Nanobody mutations against RNA polymerase subunit sigma-24

A histidine stands between acidic and hydrophobic side chains on a helical face of the target, bacterial RNA polymerase subunit sigma-24. All structures and binding effects described here came from calculation rather than experiment.

Target sequence: MNFTDNIPDDVSVINNTLRGNINSFEILIDRYQDHVSRIVRNHVPRDEAPEVAHDTFVRAYQSLGGFKGTGPFKHWLAKIAIRCCHDFWRGYYQNRENLAGPLPDECRDWVDHCLSDQSAEQEAARVEARDLLQWALGQLSASERTVLTLTHLNEYSAAEAAELLDWSVIRIKVQAHRARKKLRKILAEILPQGIA

Starting nanobody sequence: QVQLQESGGGLVQAGGSLRLSCAVSGSGFFVFFTDWYRQAPGKQRELVASLMGSRPYEYADSVKGRFTITRDNAKNTVYLQMNSLKPEDTAVYYCHALALRPGNPQERYDYWGQGTQVTVSS

Co-folded model of the target and the binder:
Amino acid sequence: MNFTDNIPDDVSVINNTLRGNINSFEILIDRYQDHVSRIVRNHVPRDEAPEVAHDTFVRAYQSLGGFKGTGPFKHWLAKIAIRCCHDFWRGYYQNRENLAGPLPDECRDWVDHCLSDQSAEQEAARVEARDLLQWALGQLSASERTVLTLTHLNEYSAAEAAELLDWSVIRIKVQAHRARKKLRKILAEILPQGIA
Amino acid sequence: QVQLQESGGGLVQAGGSLRLSCAVSGSGFFVFFTDWYRQAPGKQRELVASLMGSRPYEYADSVKGRFTITRDNAKNTVYLQMNSLKPEDTAVYYCHALALRPGNPQERYDYWGQGTQVTVSS
Repeated sequence: MNFTDNIPDDVSVINNTLRGNINSFEILIDRYQDHVSRIVRNHVPRDEAPEVAHDTFVRAYQSLGGFKGTGPFKHWLAKIAIRCCHDFWRGYYQNRENLAGPLPDECRDWVDHCLSDQSAEQEAARVEARDLLQWALGQLSASERTVLTLTHLNEYSAAEAAELLDWSVIRIKVQAHRARKKLRKILAEILPQGIA
Repeated sequence: QVQLQESGGGLVQAGGSLRLSCAVSGSGFFVFFTDWYRQAPGKQRELVASLMGSRPYEYADSVKGRFTITRDNAKNTVYLQMNSLKPEDTAVYYCHALALRPGNPQERYDYWGQGTQVTVSS
């Protein structure tokens, strides 16, 4: 590493921000914007993602004095982003009609079609399948949804997800397997009765 | 208080270009984000482009490749360069900023400009 090409490390930027140089926080926003965006876009509906990403950085700034430096700032920020996504879903369900109600029969046939491995599917069909997947993910617990999103949608390895959540790698693998099984059961059980 | 002043709107022929400006002024605030929204008559306000920190974060699909959001740090001004304009881009365009006070960072402040009209004739 060339010491003369020093890019300020996260800790020095954080300390400058806490000493009152609040414009230094923009460095962290620029540095981690893509990381936060990837987390948020995989957890919340597309048209809500910018607001949740904004909330993530606002909350990170508001909580910056609580960063202990015992792990990478990137991981601390990811926990805030995941929390913001969870808070979005909690409010979403409380303010909307129960999404766990029965699916219409034509949606059931459409879901089966979209879950097939067909690389030539239309973009409109992909968008509707993604919305239905988000609905089904909403039937899982917060932990189940988080593990699936990190390991499947964000493509974190089990080791990376374990570090992020402070879990064992074995726990990540077991929970991901169980969450996938539960999600598959939810999608397969399109019934006259609701799933929730 | 943060003040937002939009300018650069007007009437333009389809295929033309406009550059909107949002001058951000005020003291005692840290401005996190500056965005452009638009609202056509009878429609909901929609995000057009978002600047997070010093870099573009998001564009609406309808404007990708045609619009560019940038910031002039020296003038504390955010621009929206609008190229290849279409009649469906006709709307009032609003500048939006999210800011915090250093002395009371638990309160979030959303500021909106008064809007500037963009009209694209066919």

Numbering runs sequentially along each chain, not by an antibody scheme. In the starting model, the nanobody's CDR1 lay against a hydrophobic patch including target Phe25, Ile29 and Phe57. CDR2 spanned target Asp30, Gln33 and His54, and CDR3 reached target Val58, Tyr61 and Gln62. This design was the first lead.

Candidate 1. Changing aspartate 35 to asparagine, glutamate 58 to aspartate and proline 102 to methionine was predicted to strengthen binding. In CDR2, the shorter Asp58 gave up packing on target Pro50 but kept the salt bridge to target Arg41 and added one to Arg46, which may have helped. Position 35 still only grazed target His54, and Met102 lost the proline's contact with target Ile22. All three mutations were carried forward.

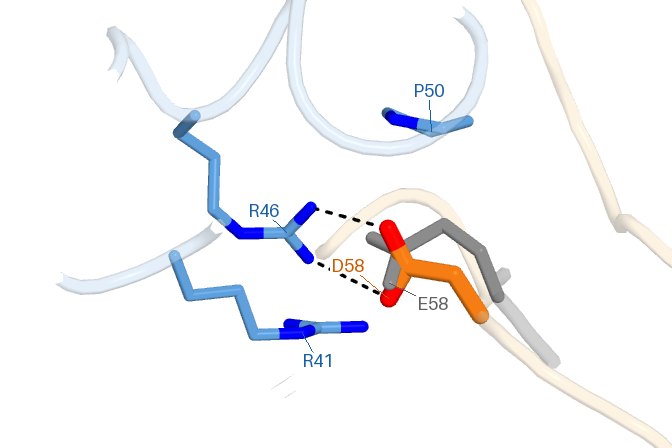
Glutamate 58 to aspartate near target Arg41, Arg46 and Pro50, with the old side chain gray, the new one orange and target residues blue. Throughout, dashed lines are the polar contacts of just the one model drawn; the description keeps to bonds found in a majority of the models.

Candidate 2. Phenylalanine 30 to isoleucine, methionine 52 to arginine and glutamine 106 to arginine were together expected to reduce affinity sharply. No reliable complex emerged. In the current lead, Phe30 touched target Ile22 and Asn23, Gln106 touched target Gln62, and Met52 nestled against target Ile29, Gln33, Ala53 and Phe57. A long, charged arginine may have suited that mostly nonpolar recess poorly.

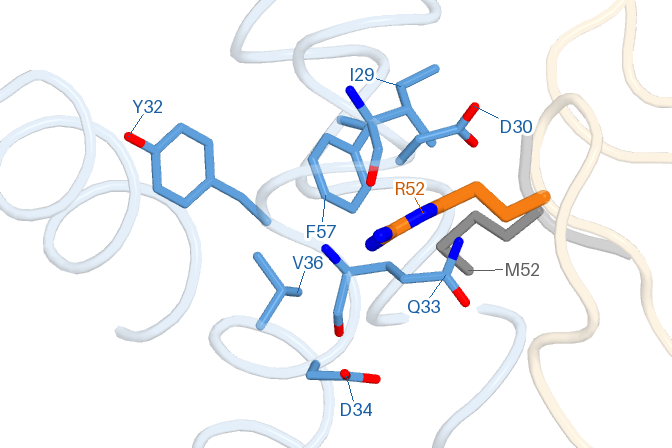
Methionine 52 to arginine, overlaid on the earlier pose near target Ile29, Gln33 and Phe57.

Candidate 3. The combination of phenylalanine 33 to leucine, serine 54 to asparagine and aspartate 58 to asparagine was predicted to be strongly deleterious. The nanobody could not be placed with confidence. Its Phe33 had rested on target His54 and Phe57, its Ser54 had hydrogen-bonded to target Asp30, and its Asp58 had paired with target arginines. Losing the aromatic ring, the hydroxyl or the charge could each have mattered.

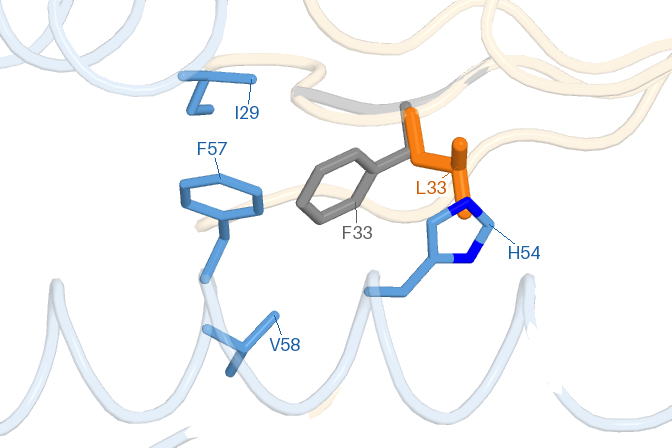
Phenylalanine 33 to leucine, overlaid on the earlier pose near target Ile29, His54, Phe57 and Val58.

Candidate 4. Mutating phenylalanine 30 to alanine, tyrosine 57 to serine and arginine 101 to serine was expected to enhance affinity. Ala30 still touched target Ile22. Ser57 shed the tyrosine's packing on target Ser37, Pro50 and Ala53 but retained the backbone hydrogen bond to Arg41. Ser101 made a backbone hydrogen bond to target Tyr61, where the arginine had no lasting contact. Smaller side chains perhaps let the loops settle differently, since nanobody Phe32 traded target Tyr61 for Ile22 and Glu26, and nanobody Ser50 bonded to target His54. This became the current lead.

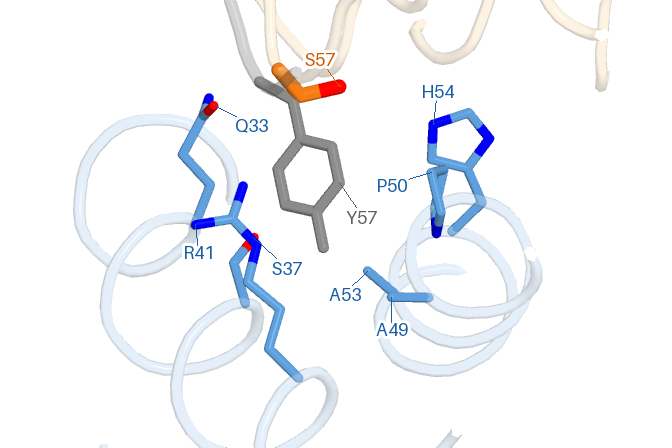
Tyrosine 57 to serine near target Ser37, Arg41, Pro50 and Ala53.

Candidate 5. Asparagine 35 to aspartate, serine 57 to threonine and aspartate 58 to glutamate were predicted to weaken binding greatly. The model gave no dependable placement. Ser57 had held target Arg41 through a backbone bond, and Asp58 had engaged target Arg46 and Pro50. These contacts did not explain so large a loss, particularly as Asp35 and Glu58 had both been present at the start.

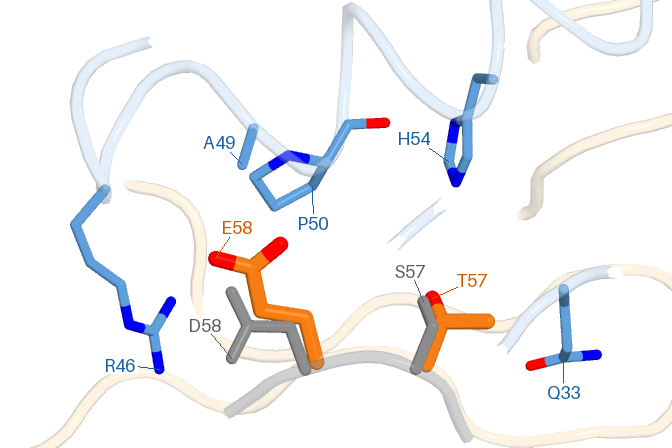
Aspartate 58 to glutamate and serine 57 to threonine, overlaid on the earlier pose near target Arg46, Pro50 and His54.

Candidate 6. With asparagine 35 to aspartate, methionine 102 to proline and glutamate 107 to proline, affinity was expected to fall steeply. The nanobody moved to another surface. Asp35 formed a salt bridge with target Arg184, Pro102 met target Ala125 and Glu128 instead of Ile22, and Pro107 had no stable partner. The new contacts apparently did not make up for leaving the original site.

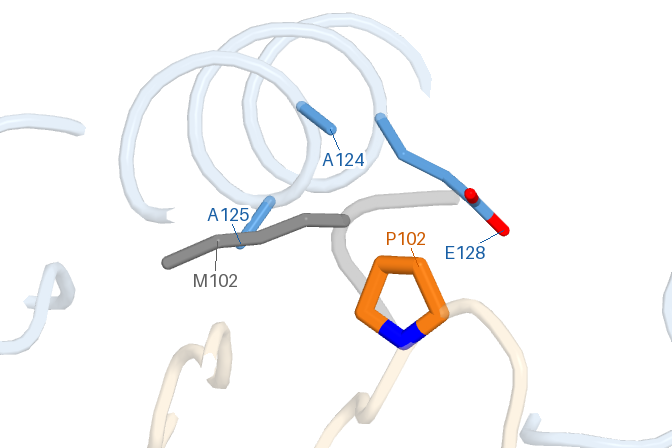
Methionine 102 to proline near target Ala124, Ala125 and Glu128, with the old binder overlaid on the new pose.

Candidate 7. Replacing phenylalanine 32 with histidine, phenylalanine 33 with tryptophan and serine 54 with asparagine was predicted to be highly deleterious. No trustworthy binding geometry was found. In the current lead, Phe32 covered target Ile22, Asn23, Phe25, Glu26 and Ile29, while Phe33 covered target Ile29, His54, Phe57 and Val58. A more polar ring and a bulkier one plausibly fitted this patch less well, though the Ser54 bonds to target Asp30 were also at stake.

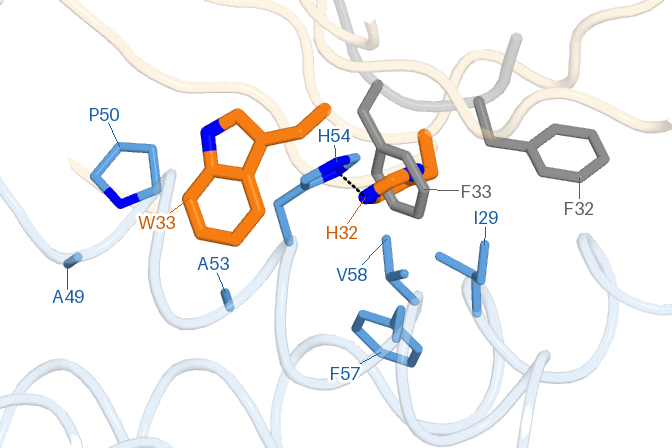
Phenylalanine 33 to tryptophan and phenylalanine 32 to histidine, with target Ile29, His54, Phe57 and Val58.

Candidate 8. Alanine 30 to tyrosine, methionine 52 to asparagine and arginine 108 to histidine were expected to reduce affinity markedly. The placement was again uncertain. Ala30 had touched target Ile22, and Met52 had lain against target Gln33, Ala53, His54 and Phe57. Arg108 had formed a salt bridge with target Asp55 and leaned on Val58, a role that a shorter, mostly uncharged histidine would probably struggle to fill.

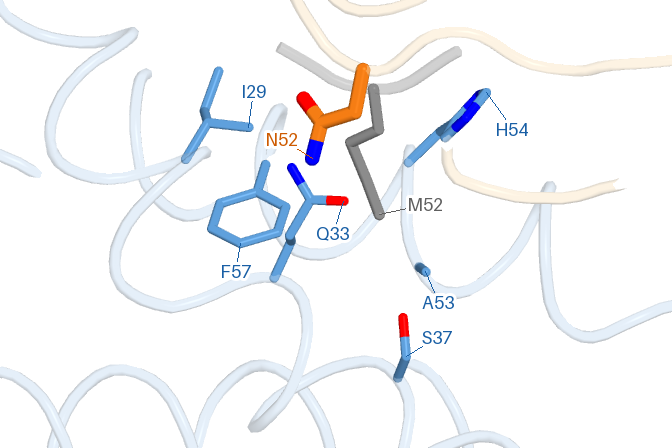
Methionine 52 to asparagine, overlaid on the earlier pose near target Gln33, Ala53, His54 and Phe57.

Candidate 9. Changing phenylalanine 33 to histidine, serine 50 to aspartate and leucine 98 to isoleucine was predicted to weaken binding substantially. His33 kept target His54 but let go of Ile29, Phe57 and Val58. Asp50 lacked the serine's hydrogen bond to target His54, and Ile98 no longer packed against that ring. Stripping contacts from the histidine and its hydrophobic neighbors was the likely cost.

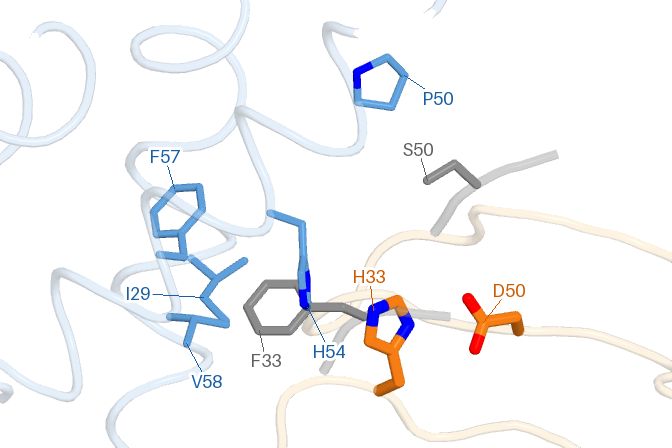
Phenylalanine 33 to histidine and serine 50 to aspartate near target Ile29, His54, Phe57 and Val58.

Candidate 10. The pair methionine 52 to threonine and histidine 96 to leucine was predicted to be beneficial. Thr52 gave up target Ala53 and Phe57, kept the backbone bond to Gln33 and packing on Gln33 and His54, and added a hydrogen bond to His54. A compact side chain with a hydroxyl seemed well suited to the imidazole. Leu96 only brushed target Glu51, although its share could not be separated. Elsewhere, nanobody Lys75 paired with target Glu26, and nanobody Leu100 reached target Phe25. Both mutations entered the current lead.

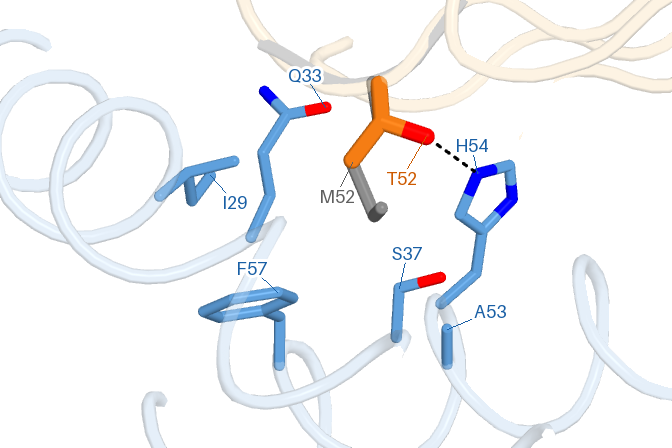
Methionine 52 to threonine near target Gln33, Ala53, His54 and Phe57.

Candidate 11. For leucine 100 to tyrosine with glutamine 106 to arginine, a large drop in affinity was expected. Leu100 had fitted among target Phe25, Val58 and Tyr61, whereas Tyr100 touched only Val58, perhaps being too large for the space. Arg106 lay against target Gln62 without the glutamine's hydrogen bonds. Nanobody Tyr37 and Ser50 also lost their bonds to target Glu51 and His54, respectively.

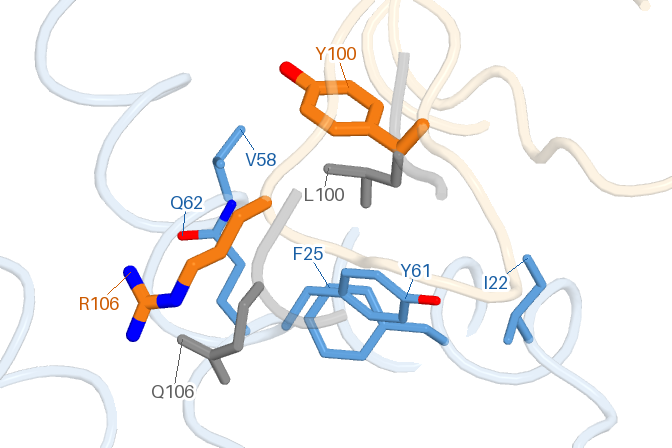
Leucine 100 to tyrosine and glutamine 106 to arginine near target Phe25, Val58, Tyr61 and Gln62.

Candidate 12. Glycine 53 to phenylalanine and aspartate 58 to asparagine were predicted to weaken binding severely. The new ring packed on target Glu26 and Ile29, which the glycine had scarcely reached, and position 58 stayed on target Pro50. However, nanobody Ser50 lost its hydrogen bond to target His54, and the backbone bonds of nanobody Thr52 and Ser54 to target Gln33 and Asp30 disappeared. The added bulk may have pried CDR2 out of position.

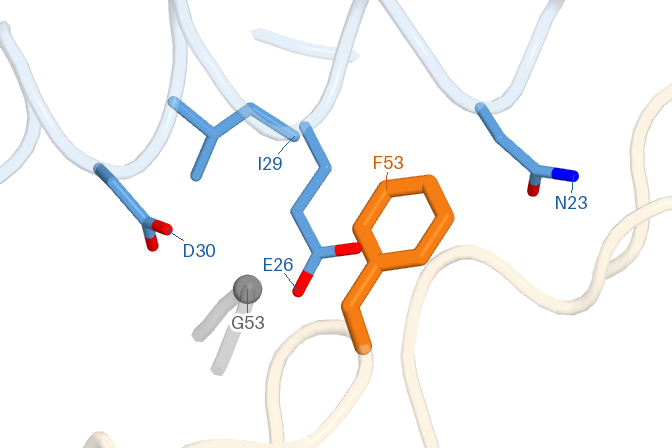
Glycine 53 to phenylalanine near target Asn23, Glu26, Ile29 and Asp30.

Candidate 13. Mutating threonine 52 to isoleucine and arginine 55 to glutamine was expected to reduce affinity considerably. Ile52, branched like threonine but without a hydroxyl, touched target Phe57 and lost the bonds to Gln33 and His54. Gln55 retained neither the arginine's salt bridge to target Asp34 nor its hydrogen bond to the Asp30 backbone. New nonpolar contact apparently could not replace these polar links.

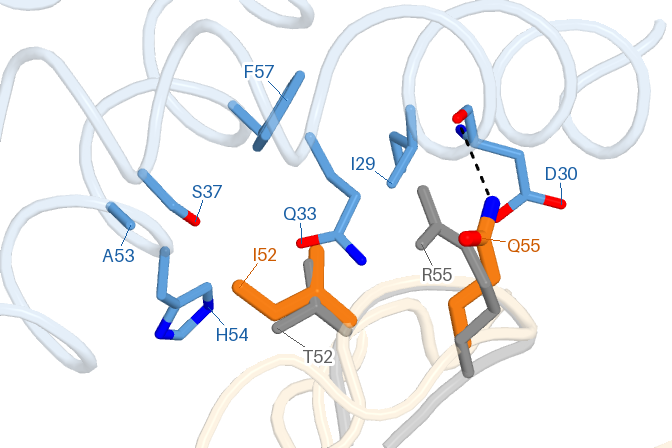
Threonine 52 to isoleucine and arginine 55 to glutamine near target Asp30, Gln33, His54 and Phe57.

Candidate 14. Phenylalanine 32 to leucine, together with threonine 52 to methionine, was predicted to weaken binding. The smaller Leu32 held target Phe25 and Ile29 but missed Ile22 and Glu26. Met52 kept the backbone bond to target Gln33 and packed on Ile29 and Phe57, but lacked the bond to His54. The decline was milder than for candidate 13, possibly because more of the CDR2 hydrogen bonding survived.

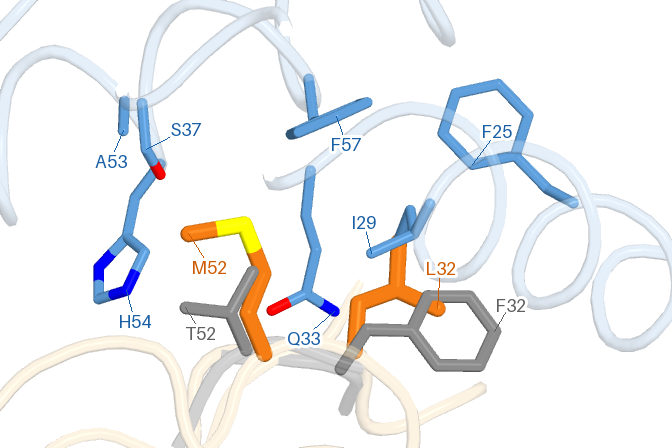
Threonine 52 to methionine and phenylalanine 32 to leucine near target Phe25, Ile29, Gln33, His54 and Phe57.

Candidate 15. The set of phenylalanine 33 to tryptophan, arginine 55 to serine and glutamate 107 to serine was predicted to be very deleterious. Trp33 lay on target Pro50 and His54, away from Ile29, Phe57 and Val58, suggesting that the larger ring did not fit the phenylalanine's place. Ser55 lost the links to target Asp30 and Asp34. Position 107 remained at the fringe of target Gln62.

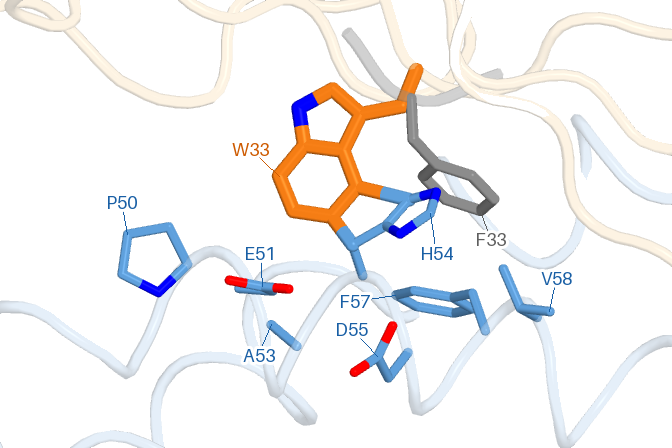
Phenylalanine 33 to tryptophan near target Pro50, His54, Phe57 and Val58.

Candidate 16. Changing serine 54 to asparagine, serine 101 to aspartate and proline 105 to leucine was expected to reduce affinity by a wide margin. Asp101 and Leu105 preserved their predecessors' contacts with target Tyr61. Asn54, however, bonded to target Glu26 instead of Asp30, and nanobody Lys75 lost its salt bridge to that glutamate. The longer amide may have been a poor substitute for serine, in keeping with candidates 3 and 7.

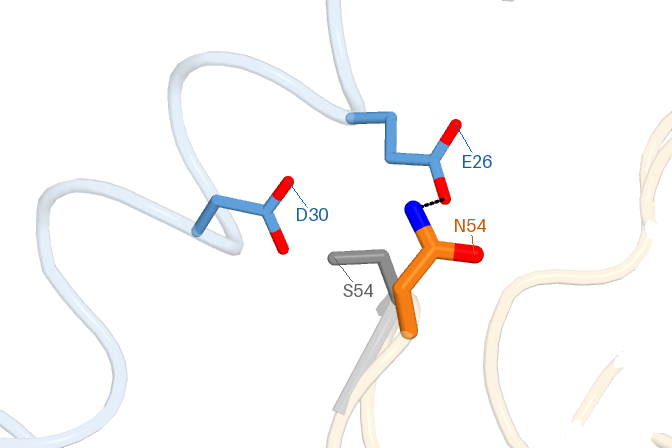
Serine 54 to asparagine near target Glu26 and Asp30.

Candidate 17. Methionine 102 to proline, glutamate 107 to proline and aspartate 110 to histidine were predicted to be roughly neutral. Pro102 still touched target Ile22, and Pro107 made no lasting contact. His110 gained hydrogen bonds to target Glu51 and Asp55, perhaps offset by nanobody Phe32 leaving target Ile22 and nanobody Lys75 leaving target Glu26. Tolerance of both prolines hinted that Asp35 had been the problem in candidate 6, although the backgrounds differed. The current lead was retained.

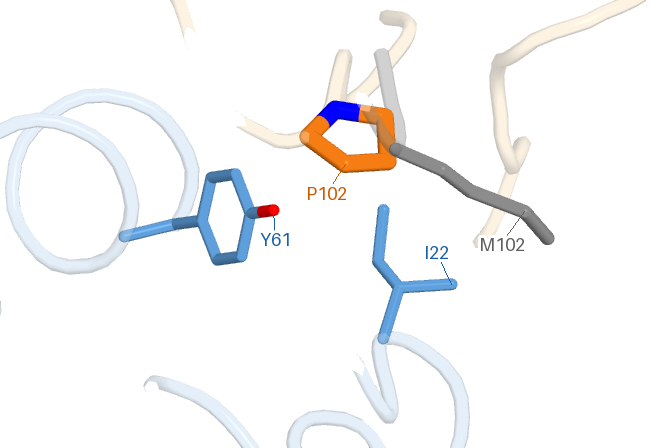
Methionine 102 to proline near target Ile22 and Tyr61.

Candidate 10 was the best design overall, carrying Ala30, Asn35, Thr52, Ser57, Asp58, Leu96, Ser101 and Met102. Its interface was modelled with confidence, and it was predicted to bind far more strongly than the starting nanobody.

Final nanobody sequence: QVQLQESGGGLVQAGGSLRLSCAVSGSGFAVFFTNWYRQAPGKQRELVASLTGSRPSDYADSVKGRFTITRDNAKNTVYLQMNSLKPEDTAVYYCLALALSMGNPQERYDYWGQGTQVTVSS

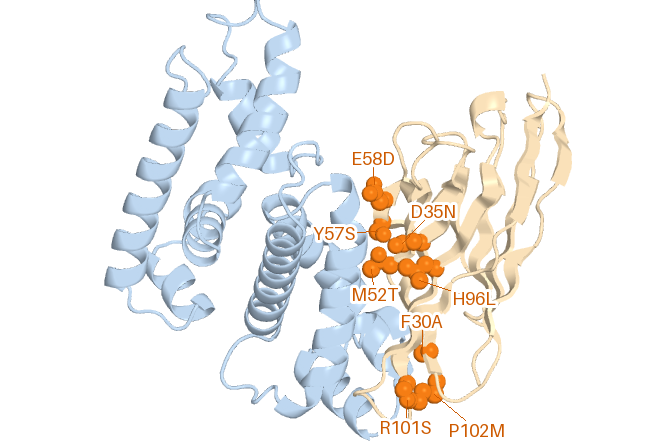
The final complex, with the target pale blue, the binder pale orange and side chains that differ from the start shown as orange spheres.

Because mutations always came in groups, preferences at single positions remained inferences. On the target's hydrophobic patch, from Ile22, Phe25 and Ile29 to Phe57, Val58 and Tyr61, the predictions favored nanobody Phe32, Phe33 and Leu100. Around target His54, Gln33 and Asp30, they favored small hydroxyl side chains at nanobody positions 50, 52 and 54, with glycine at 53. They also favored positive charge opposite the target's acids: Arg55 for Asp34, Arg108 for Asp55, and framework Arg71 and Lys75 for Glu26. Nanobody Gln106 supplied hydrogen bonds to target Gln62, while positions 30, 57 and 101 needed no bulk.

The predictions argued against resizing the CDR1 phenylalanines at 32 and 33 or making them polar, enlarging nanobody positions 53, 54 or 100, and removing the arginines at 55 or 108. Above all, they disfavored gaining packing at the expense of the CDR2 hydrogen bonds.